# Designing a minibinder for the RimM PRC barrel

A phenylalanine ends the chain of our target, the PRC barrel domain of ribosome maturation factor RimM from Saccharophagus degradans. Its ring belongs to a site that mixes greasy side chains with acidic ones.

Target sequence: DDDFYWHQLEGLRVVTIYEGNTQDLGVVSKVMATGANDVLEVKPDAQSIDDRDRLVPYVLDLYVKKVDLSAECITVDWDPEF

Starting minibinder, 88 residues: GNIVRIFIMFGYNAADVPKELKDGSVPFLILVKSKDLPKDLEKALKHAARFLKEQGVKPEDVDKVEIYIDGEEVDDDEIKEYLKELLQ

The predicted pose of the binder on its target:
Amino acid sequence: DDDFYWHQLEGLRVVTIYEGNTQDLGVVSKVMATGANDVLEVKPDAQSIDDRDRLVPYVLDLYVKKVDLSAECITVDWDPEF
Amino acid sequence: GNIVRIFIMFGYNAADVPKELKDGSVPFLILVKSKDLPKDLEKALKHAARFLKEQGVKPEDVDKVEIYIDGEEVDDDEIKEYLKELLQ
């Protein structure tokens, strides 16, 4: 009960802090359930750094560093070139 | 330790990853949108190594790691050697 529901994650801004650089990747369009870790589908928009979709593993602490519902933002450590 | 299984899937469709893994293995899934090989595979393996480090996998245990690309197990000496180097 200390986890976030998928609908709470949809629409949140995704910002990566990767190798000391902060970059806006877009927003969560959906959370994909799998037999392994879930995956965040991150869609670009007018605010993001480019027009690329990104698929970020939903692995807390390793890749997903902070989920902040009040700021409507998820902070990740994900290679923006990937 | 538990067997770690790395799934690298090119494309958006995660449905090919087994929905239920009951054998005590530790799965990790990386979905890769593009197929700019070999660059995309190299990046996926760097993330796999990062996950392996998190799981405490040592270079000498990499041979026990199972790697699947698009649902098919790959037993490739070059991939395993690269992972060992990344874990040094």

All structures and effects described here come from computation, and none from experiment.

At the outset, the binder's second strand runs along the target's T34–N37 loop and reaches that terminal phenylalanine, F82. Its first helix meets target L62, Y63, W78 and F82. Each step alters the current lead, the best design so far, and substitutions carry forward only when they produce a new lead.

Step 1. A14K changes a loop alanine with no lasting target contact, and V32A trims a second-strand valine resting on target F82. With both made, predicted recognition of the target improves, and this becomes the current lead. A32 still meets F82, K14 finds no steady partner, and binder K43 trades a hydrogen bond to the target's E81 backbone for a salt bridge with D79. A smaller residue may accommodate F82 better, but neither substitution is tested alone.

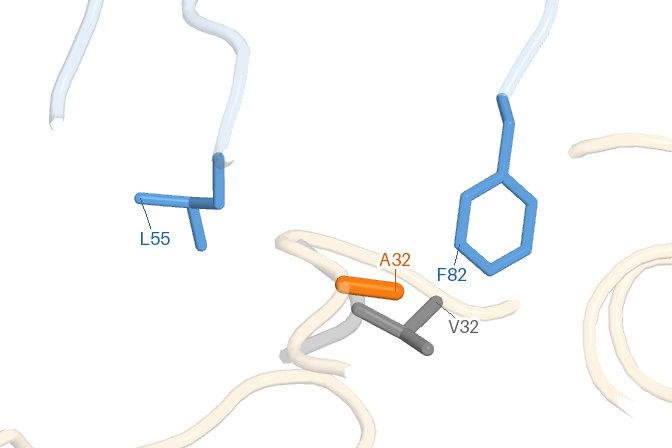
V32A near target L55 and F82, with the old side chain in gray, the new one in orange and target residues in blue. Here and below, any dashes link polar atoms that lie close in one sampled model; some don't hold up in repeat predictions, and the text doesn't count them.

Step 2. P18I replaces a loop proline whose backbone hydrogen-bonds to that of target G35. Modeled with the target, the variant appears to bind more weakly. I18 only grazes T34, G35 and A36, and binder H47 loses a hydrogen bond to target Y63. Proline's rigid ring probably helps hold the loop in position.

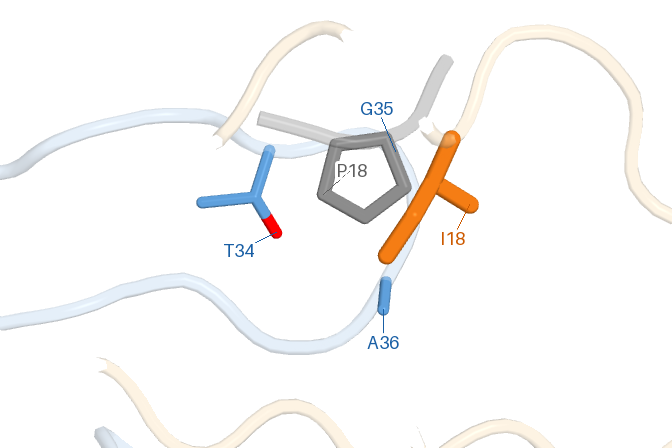
P18I beside target T34, G35 and A36.

Step 3. E20A alters a loop residue that brushes target G35. On the second strand, L29E replaces a leucine that lies against target T34 and makes a backbone hydrogen bond to N37, while A32M enlarges the alanine at F82. Compared with the current lead, the variant shows a large loss of predicted affinity. No reliable bound arrangement emerges. A buried charge at 29 or crowding at 32 could be responsible.

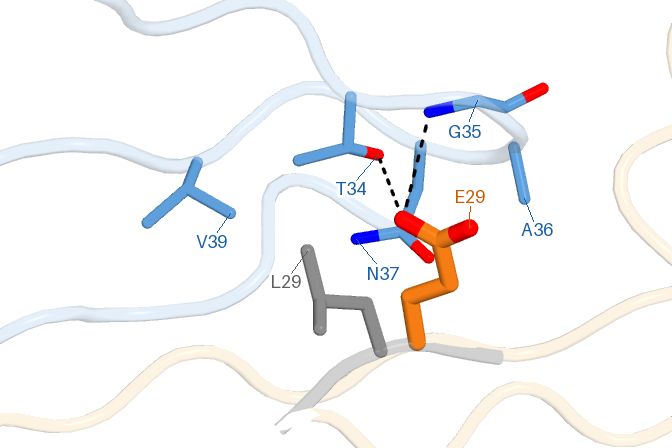
L29E with target T34 through N37 and V39.

Step 4. L21A shortens a loop leucine in faint contact with target G35. Modeling suggests that the binder roughly retains its affinity, and the substitution is not kept. A21 has no persistent contact, so the leucine seems to contribute little here.

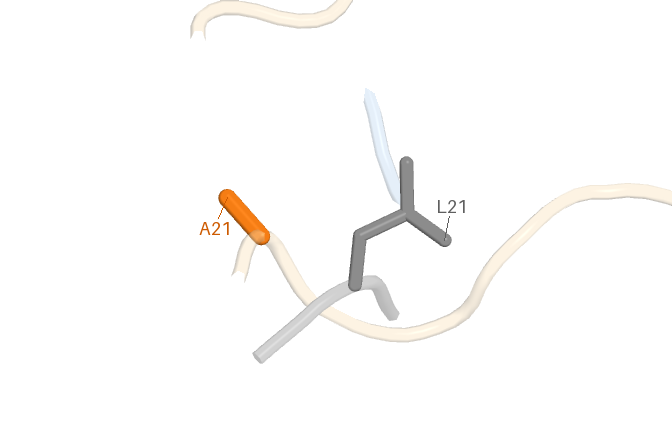
L21A, with no target residue near enough to draw.

Step 5. D40E lengthens a first-helix aspartate at the fringe of target F82. Should it be made, recognition is expected to deteriorate sharply. The binder can no longer be placed with confidence. Since the charge is unchanged, length or local geometry may matter, though so faint a contact hardly explains the drop.

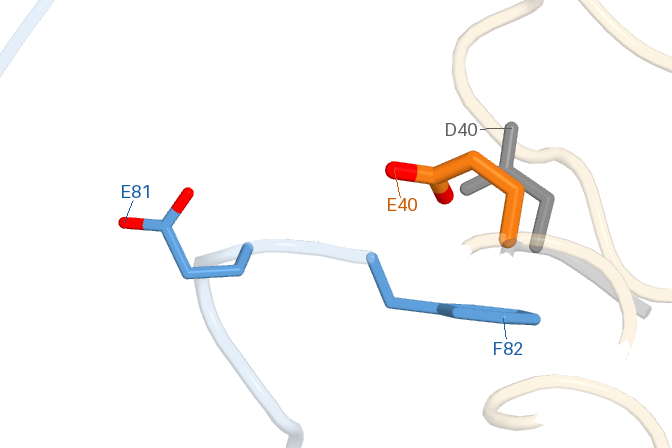
D40E near target E81 and F82.

Step 6. A44E puts an acid in place of a first-helix alanine lying against target F82. The modeled variant looks like a far weaker binder, with no dependable position on the target. Glutamate is plausibly too large and too charged to sit by this ring, on an already acidic stretch of the target.

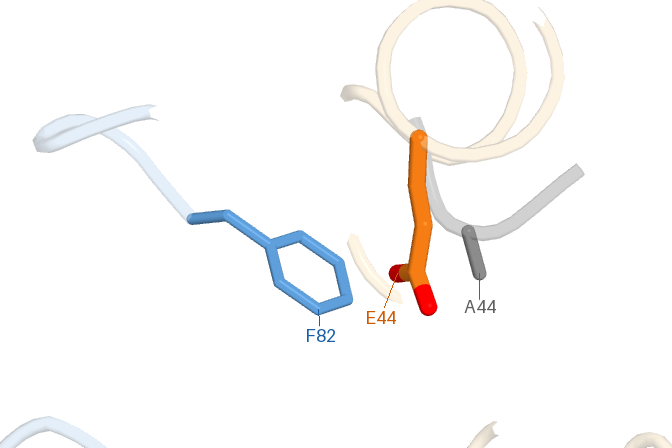
A44E, laid onto the earlier design's pose, beside target F82.

Step 7. K19T swaps a loop lysine that skims target G35. Relative to the current lead, the binder gains predicted affinity, and it takes over as lead. T19 touches G35 just as lightly, and binder K43 loses its salt bridge to target D79. The contacts do not explain the gain.

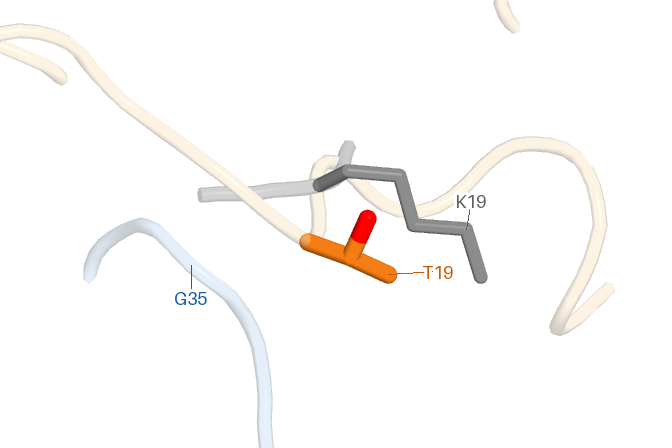
K19T next to target G35.

Step 8. I30W enlarges a second-strand residue touching target W78 and F82. In the first helix, K43N replaces another neighbor of F82, and H47W replaces a histidine that hydrogen-bonds to target Y63 and nestles among Y63, W78 and F82. Modeling suggests that the binder loses much of its affinity. No convincing complex forms. Two tryptophans may overfill this aromatic patch, although K43N could share the blame.

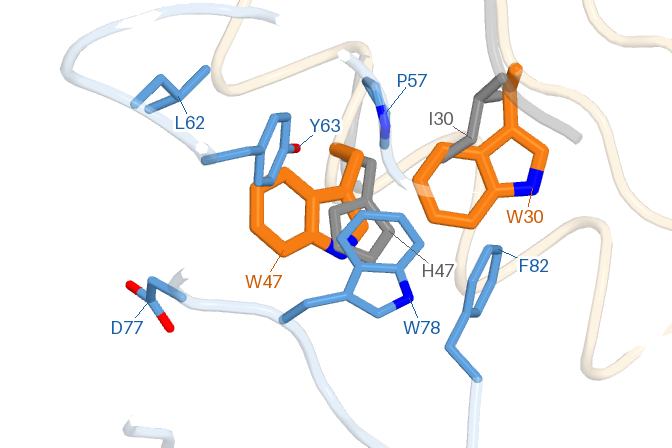
H47W and I30W, laid onto the earlier design's pose, with target residues including Y63, W78 and F82.

Step 9. P27Q replaces a second-strand proline resting on target A36. With this substitution, recognition is predicted to deteriorate. Q27 keeps the A36 contact and even adds a hydrogen bond to the G35 backbone. Proline's restraint on the strand may be worth more than that bond.

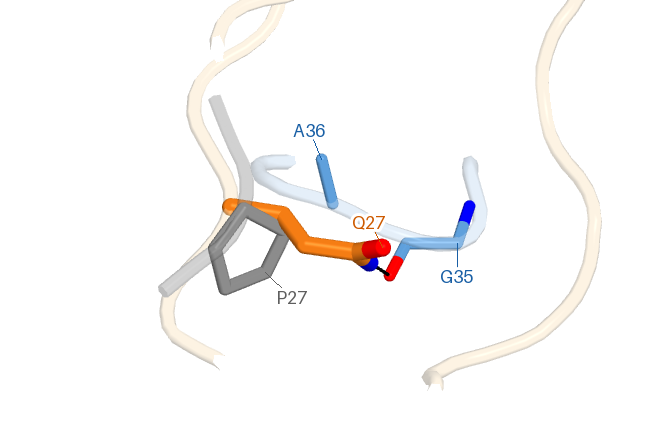
P27Q beside target G35 and A36.

Step 10. A44G removes a first-helix methyl group that now only brushes target F82. In the modeled complex, the variant seems a much weaker binder. G44 stays in slight contact, but binder I30 parts from target W78 and binder F51 from V59, even as binder K43 gains contacts with D79 and E81. Glycine probably loosens the helix, so alanine may offer both small size and helical stability.

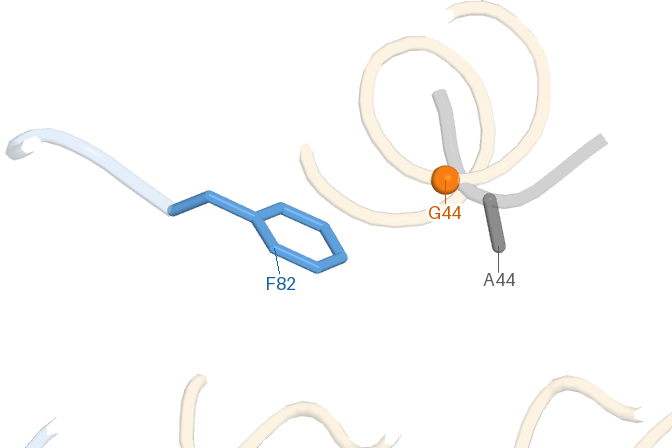
A44G next to target F82.

Step 11. F28L replaces a second-strand ring that presses on target N37, P57 and Y63. Against the current lead, the variant shows a gain in computed affinity and is carried forward. L28 only grazes N37, V59 and Y63. Elsewhere, binder Y12 meets target L55 and binder K33 forms a salt bridge with D53, while the helix loses a hydrogen bond to Y63 and a contact with L62. Less bulk may let the binder settle differently.

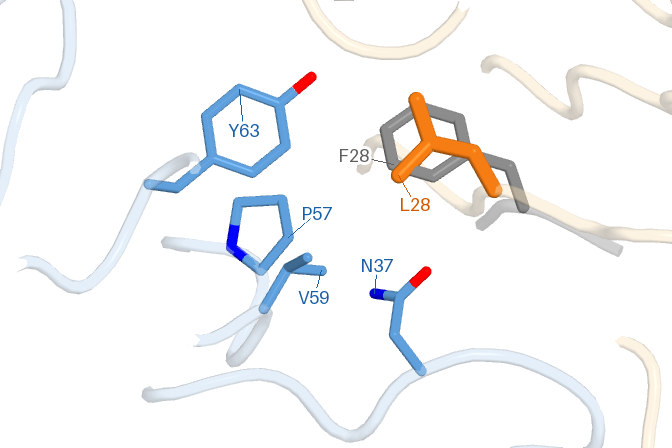
F28L among target N37, P57, V59 and Y63.

Step 12. F51N exchanges a first-helix phenylalanine that leans on target L62. Modeling suggests a steep loss of affinity. N51 still reaches L62, but a small polar amide is probably a poor substitute for a broad hydrophobic ring against leucine.

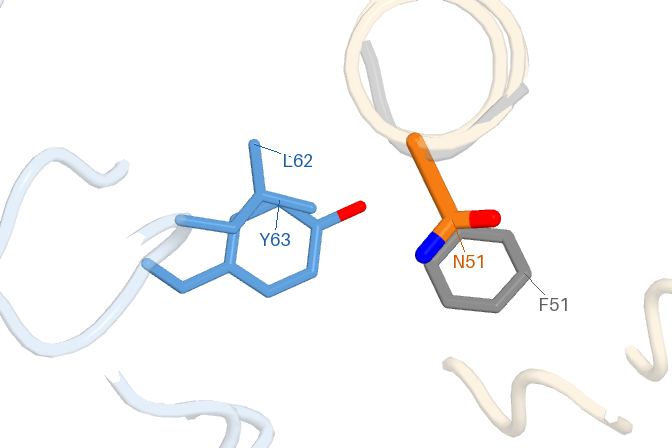
F51N near target L62 and Y63.

Step 13. T19K, L28F and A32V restore three starting residues. Loop residue T19 skims target G35, while on the strand L28 grazes N37, V59 and Y63, and A32 rests on F82. Should all three be made, recognition is expected to deteriorate greatly. F28 makes fuller contact, now including P57, and V32 still meets F82, but binder Y12 leaves target L55 and binder K43 leaves E81. This supports the earlier substitutions as a group without separating them.

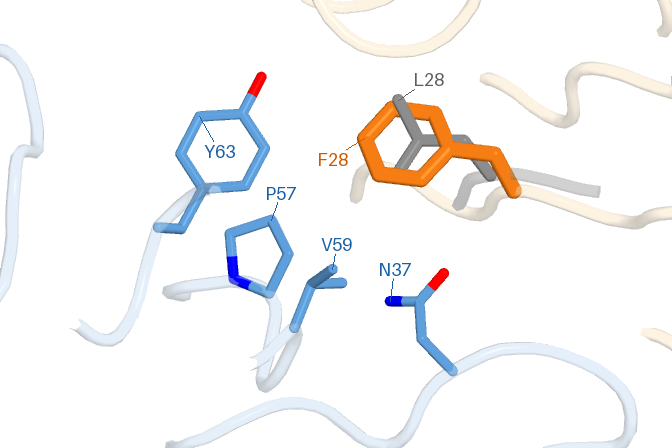
L28F with target N37, P57, V59 and Y63.

Step 14. K14P removes a loop lysine that now sits near the like charge of target K30. Modeled in complex, the variant seems about equal as a binder, and the current lead stands. P14 makes no regular contact, which suggests that lysine is dispensable here.

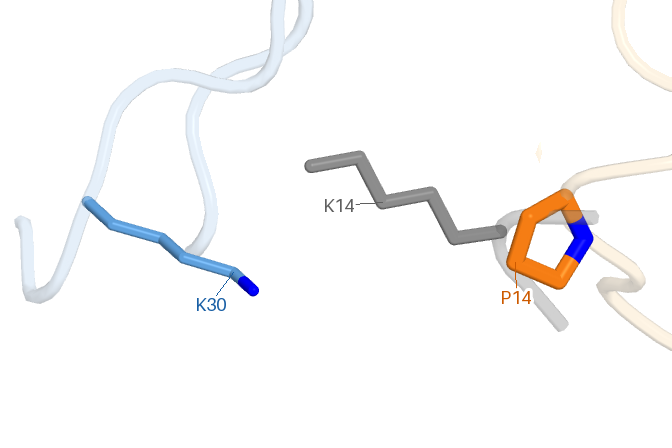
K14P near target K30.

Step 15. P18M puts a flexible methionine at the loop position whose backbone bonds to target G35. Compared with the current lead, the binder shows a large loss of computed affinity, and its placement becomes uncertain. As with isoleucine, a greasy side chain apparently cannot replace proline's control of loop shape.

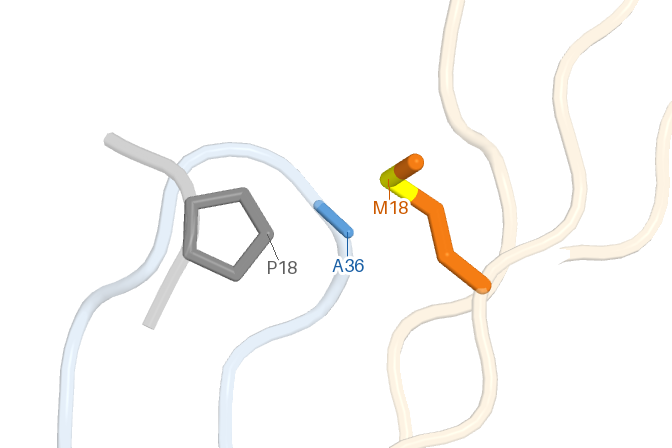
P18M, laid onto the earlier design's pose, beside target A36.

Step 16. Y12W enlarges a loop residue on target M32 and L55. K33N removes a loop lysine that lies along L55 and pairs with target E41 and D53, and A44M extends the helix alanine at F82. Modeling suggests that affinity falls sharply. W12 and M44 keep their predecessors' partners, but N33 scarcely reaches D53, and binder I30 loses F82. Lost salt bridges and crowding at F82 are both plausible causes.

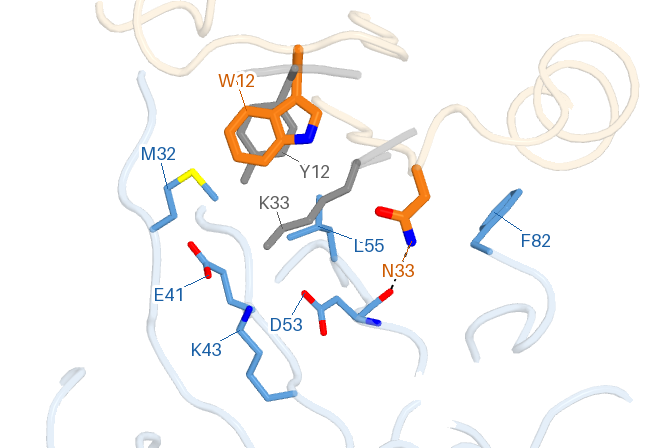
K33N and Y12W with target residues including M32, E41, D53 and L55.

Step 17. L29V shortens the strand residue at target T34 and N37. In the first helix, H47I replaces a histidine touching target Y63, W78, D79 and F82, and R50K replaces an arginine that lies on Y63, bonds to the L62 and D77 backbones and forms a salt bridge with D77. With all three made, predicted recognition improves, giving a new lead. V29 preserves its contacts, I47 sits against Y63, W78 and F82, and K50 keeps the salt bridge and L62 bond while leaning on L62. Binder L28 also closes on Y63. Valine favors strands and isoleucine may suit the aromatic patch, but the credit cannot be divided.

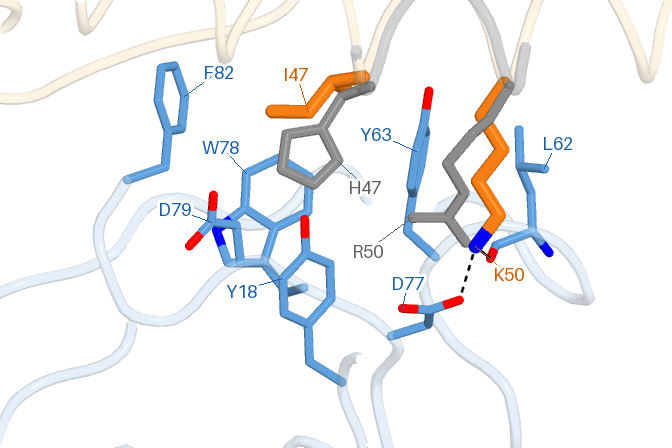
H47I and R50K with target residues including L62, Y63, D77, W78 and F82.

Step 18. L28Y and L31I alter strand leucines, the first resting on target Y63 and the second on V39 and L55. D40I replaces the helix aspartate bordering F82. The modeled variant appears a far weaker binder and has no trustworthy docking position. Renewed bulk at 28 and the loss of D40 both echo earlier setbacks, and branching at 31 might also hurt.

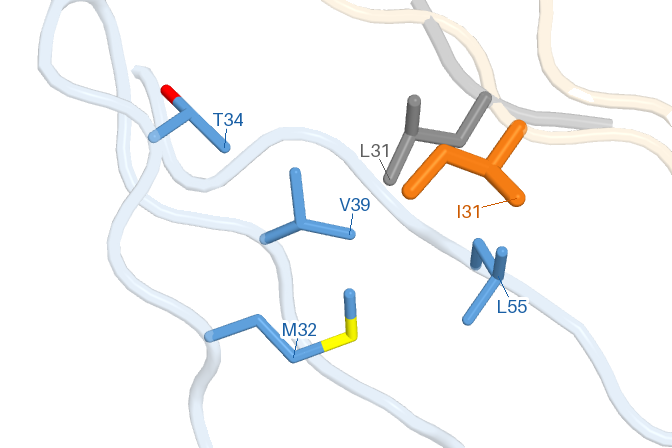
L31I among target M32, T34, V39 and L55.

Step 19. K33Y replaces the loop lysine paired with target D53. In the helix, K43H replaces a lysine that pairs with target D79 and touches E81 and F82, and F51M replaces the ring on L62. Compared with the current lead, predicted affinity drops greatly. The binder shifts: Y33 and H43 meet F82, M51 moves to N37, P57 and Y63, and binder residues 27 to 29 lose their packing partners. Removing charged anchors may let it slide, though F51M could contribute.

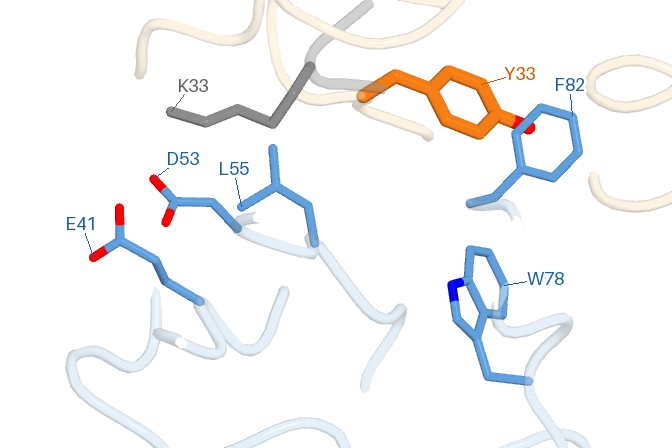
K33Y with target E41, D53, L55, W78 and F82.

The best design is the lead from step 17, carrying A14K, K19T, F28L, L29V, V32A, H47I and R50K. It is predicted to bind far better than the start, and its interface is modeled with confidence.

Final sequence: GNIVRIFIMFGYNKADVPTELKDGSVPLVILAKSKDLPKDLEKALKIAAKFLKEQGVKPEDVDKVEIYIDGEEVDDDEIKEYLKELLQ

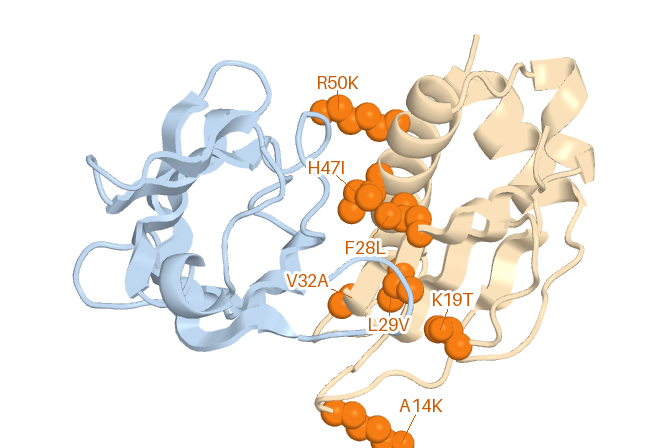
The final complex, with the target in pale blue, the binder in pale orange and side chains that differ from the start as orange spheres.

So what does this target want? Around its aromatic Y63, W78 and F82, the predictions favor modest aliphatic side chains on the binder: leucine at 28, isoleucine at 30 and 47, and alanine at 32 and 44. Along the target's T34–N37 loop, they favor prolines at 18 and 27, threonine at 19, and a hydrophobic residue at 29 whose backbone bonds to N37. Binder Y12 and L31 cover the patch formed by target M32, V39 and L55, while F51 covers L62. Lysines at binder positions 33, 43 and 50 answer the target's acidic D53, D79 and D77.

The predictions argue against replacing either proline, lengthening binder D40, putting glycine or glutamate at 44, or placing a small polar residue at 51. Less directly, since those substitutions come in groups, they also disfavor adding bulk around target F82, placing an acid at binder position 29 and giving up the salt-bridging lysines.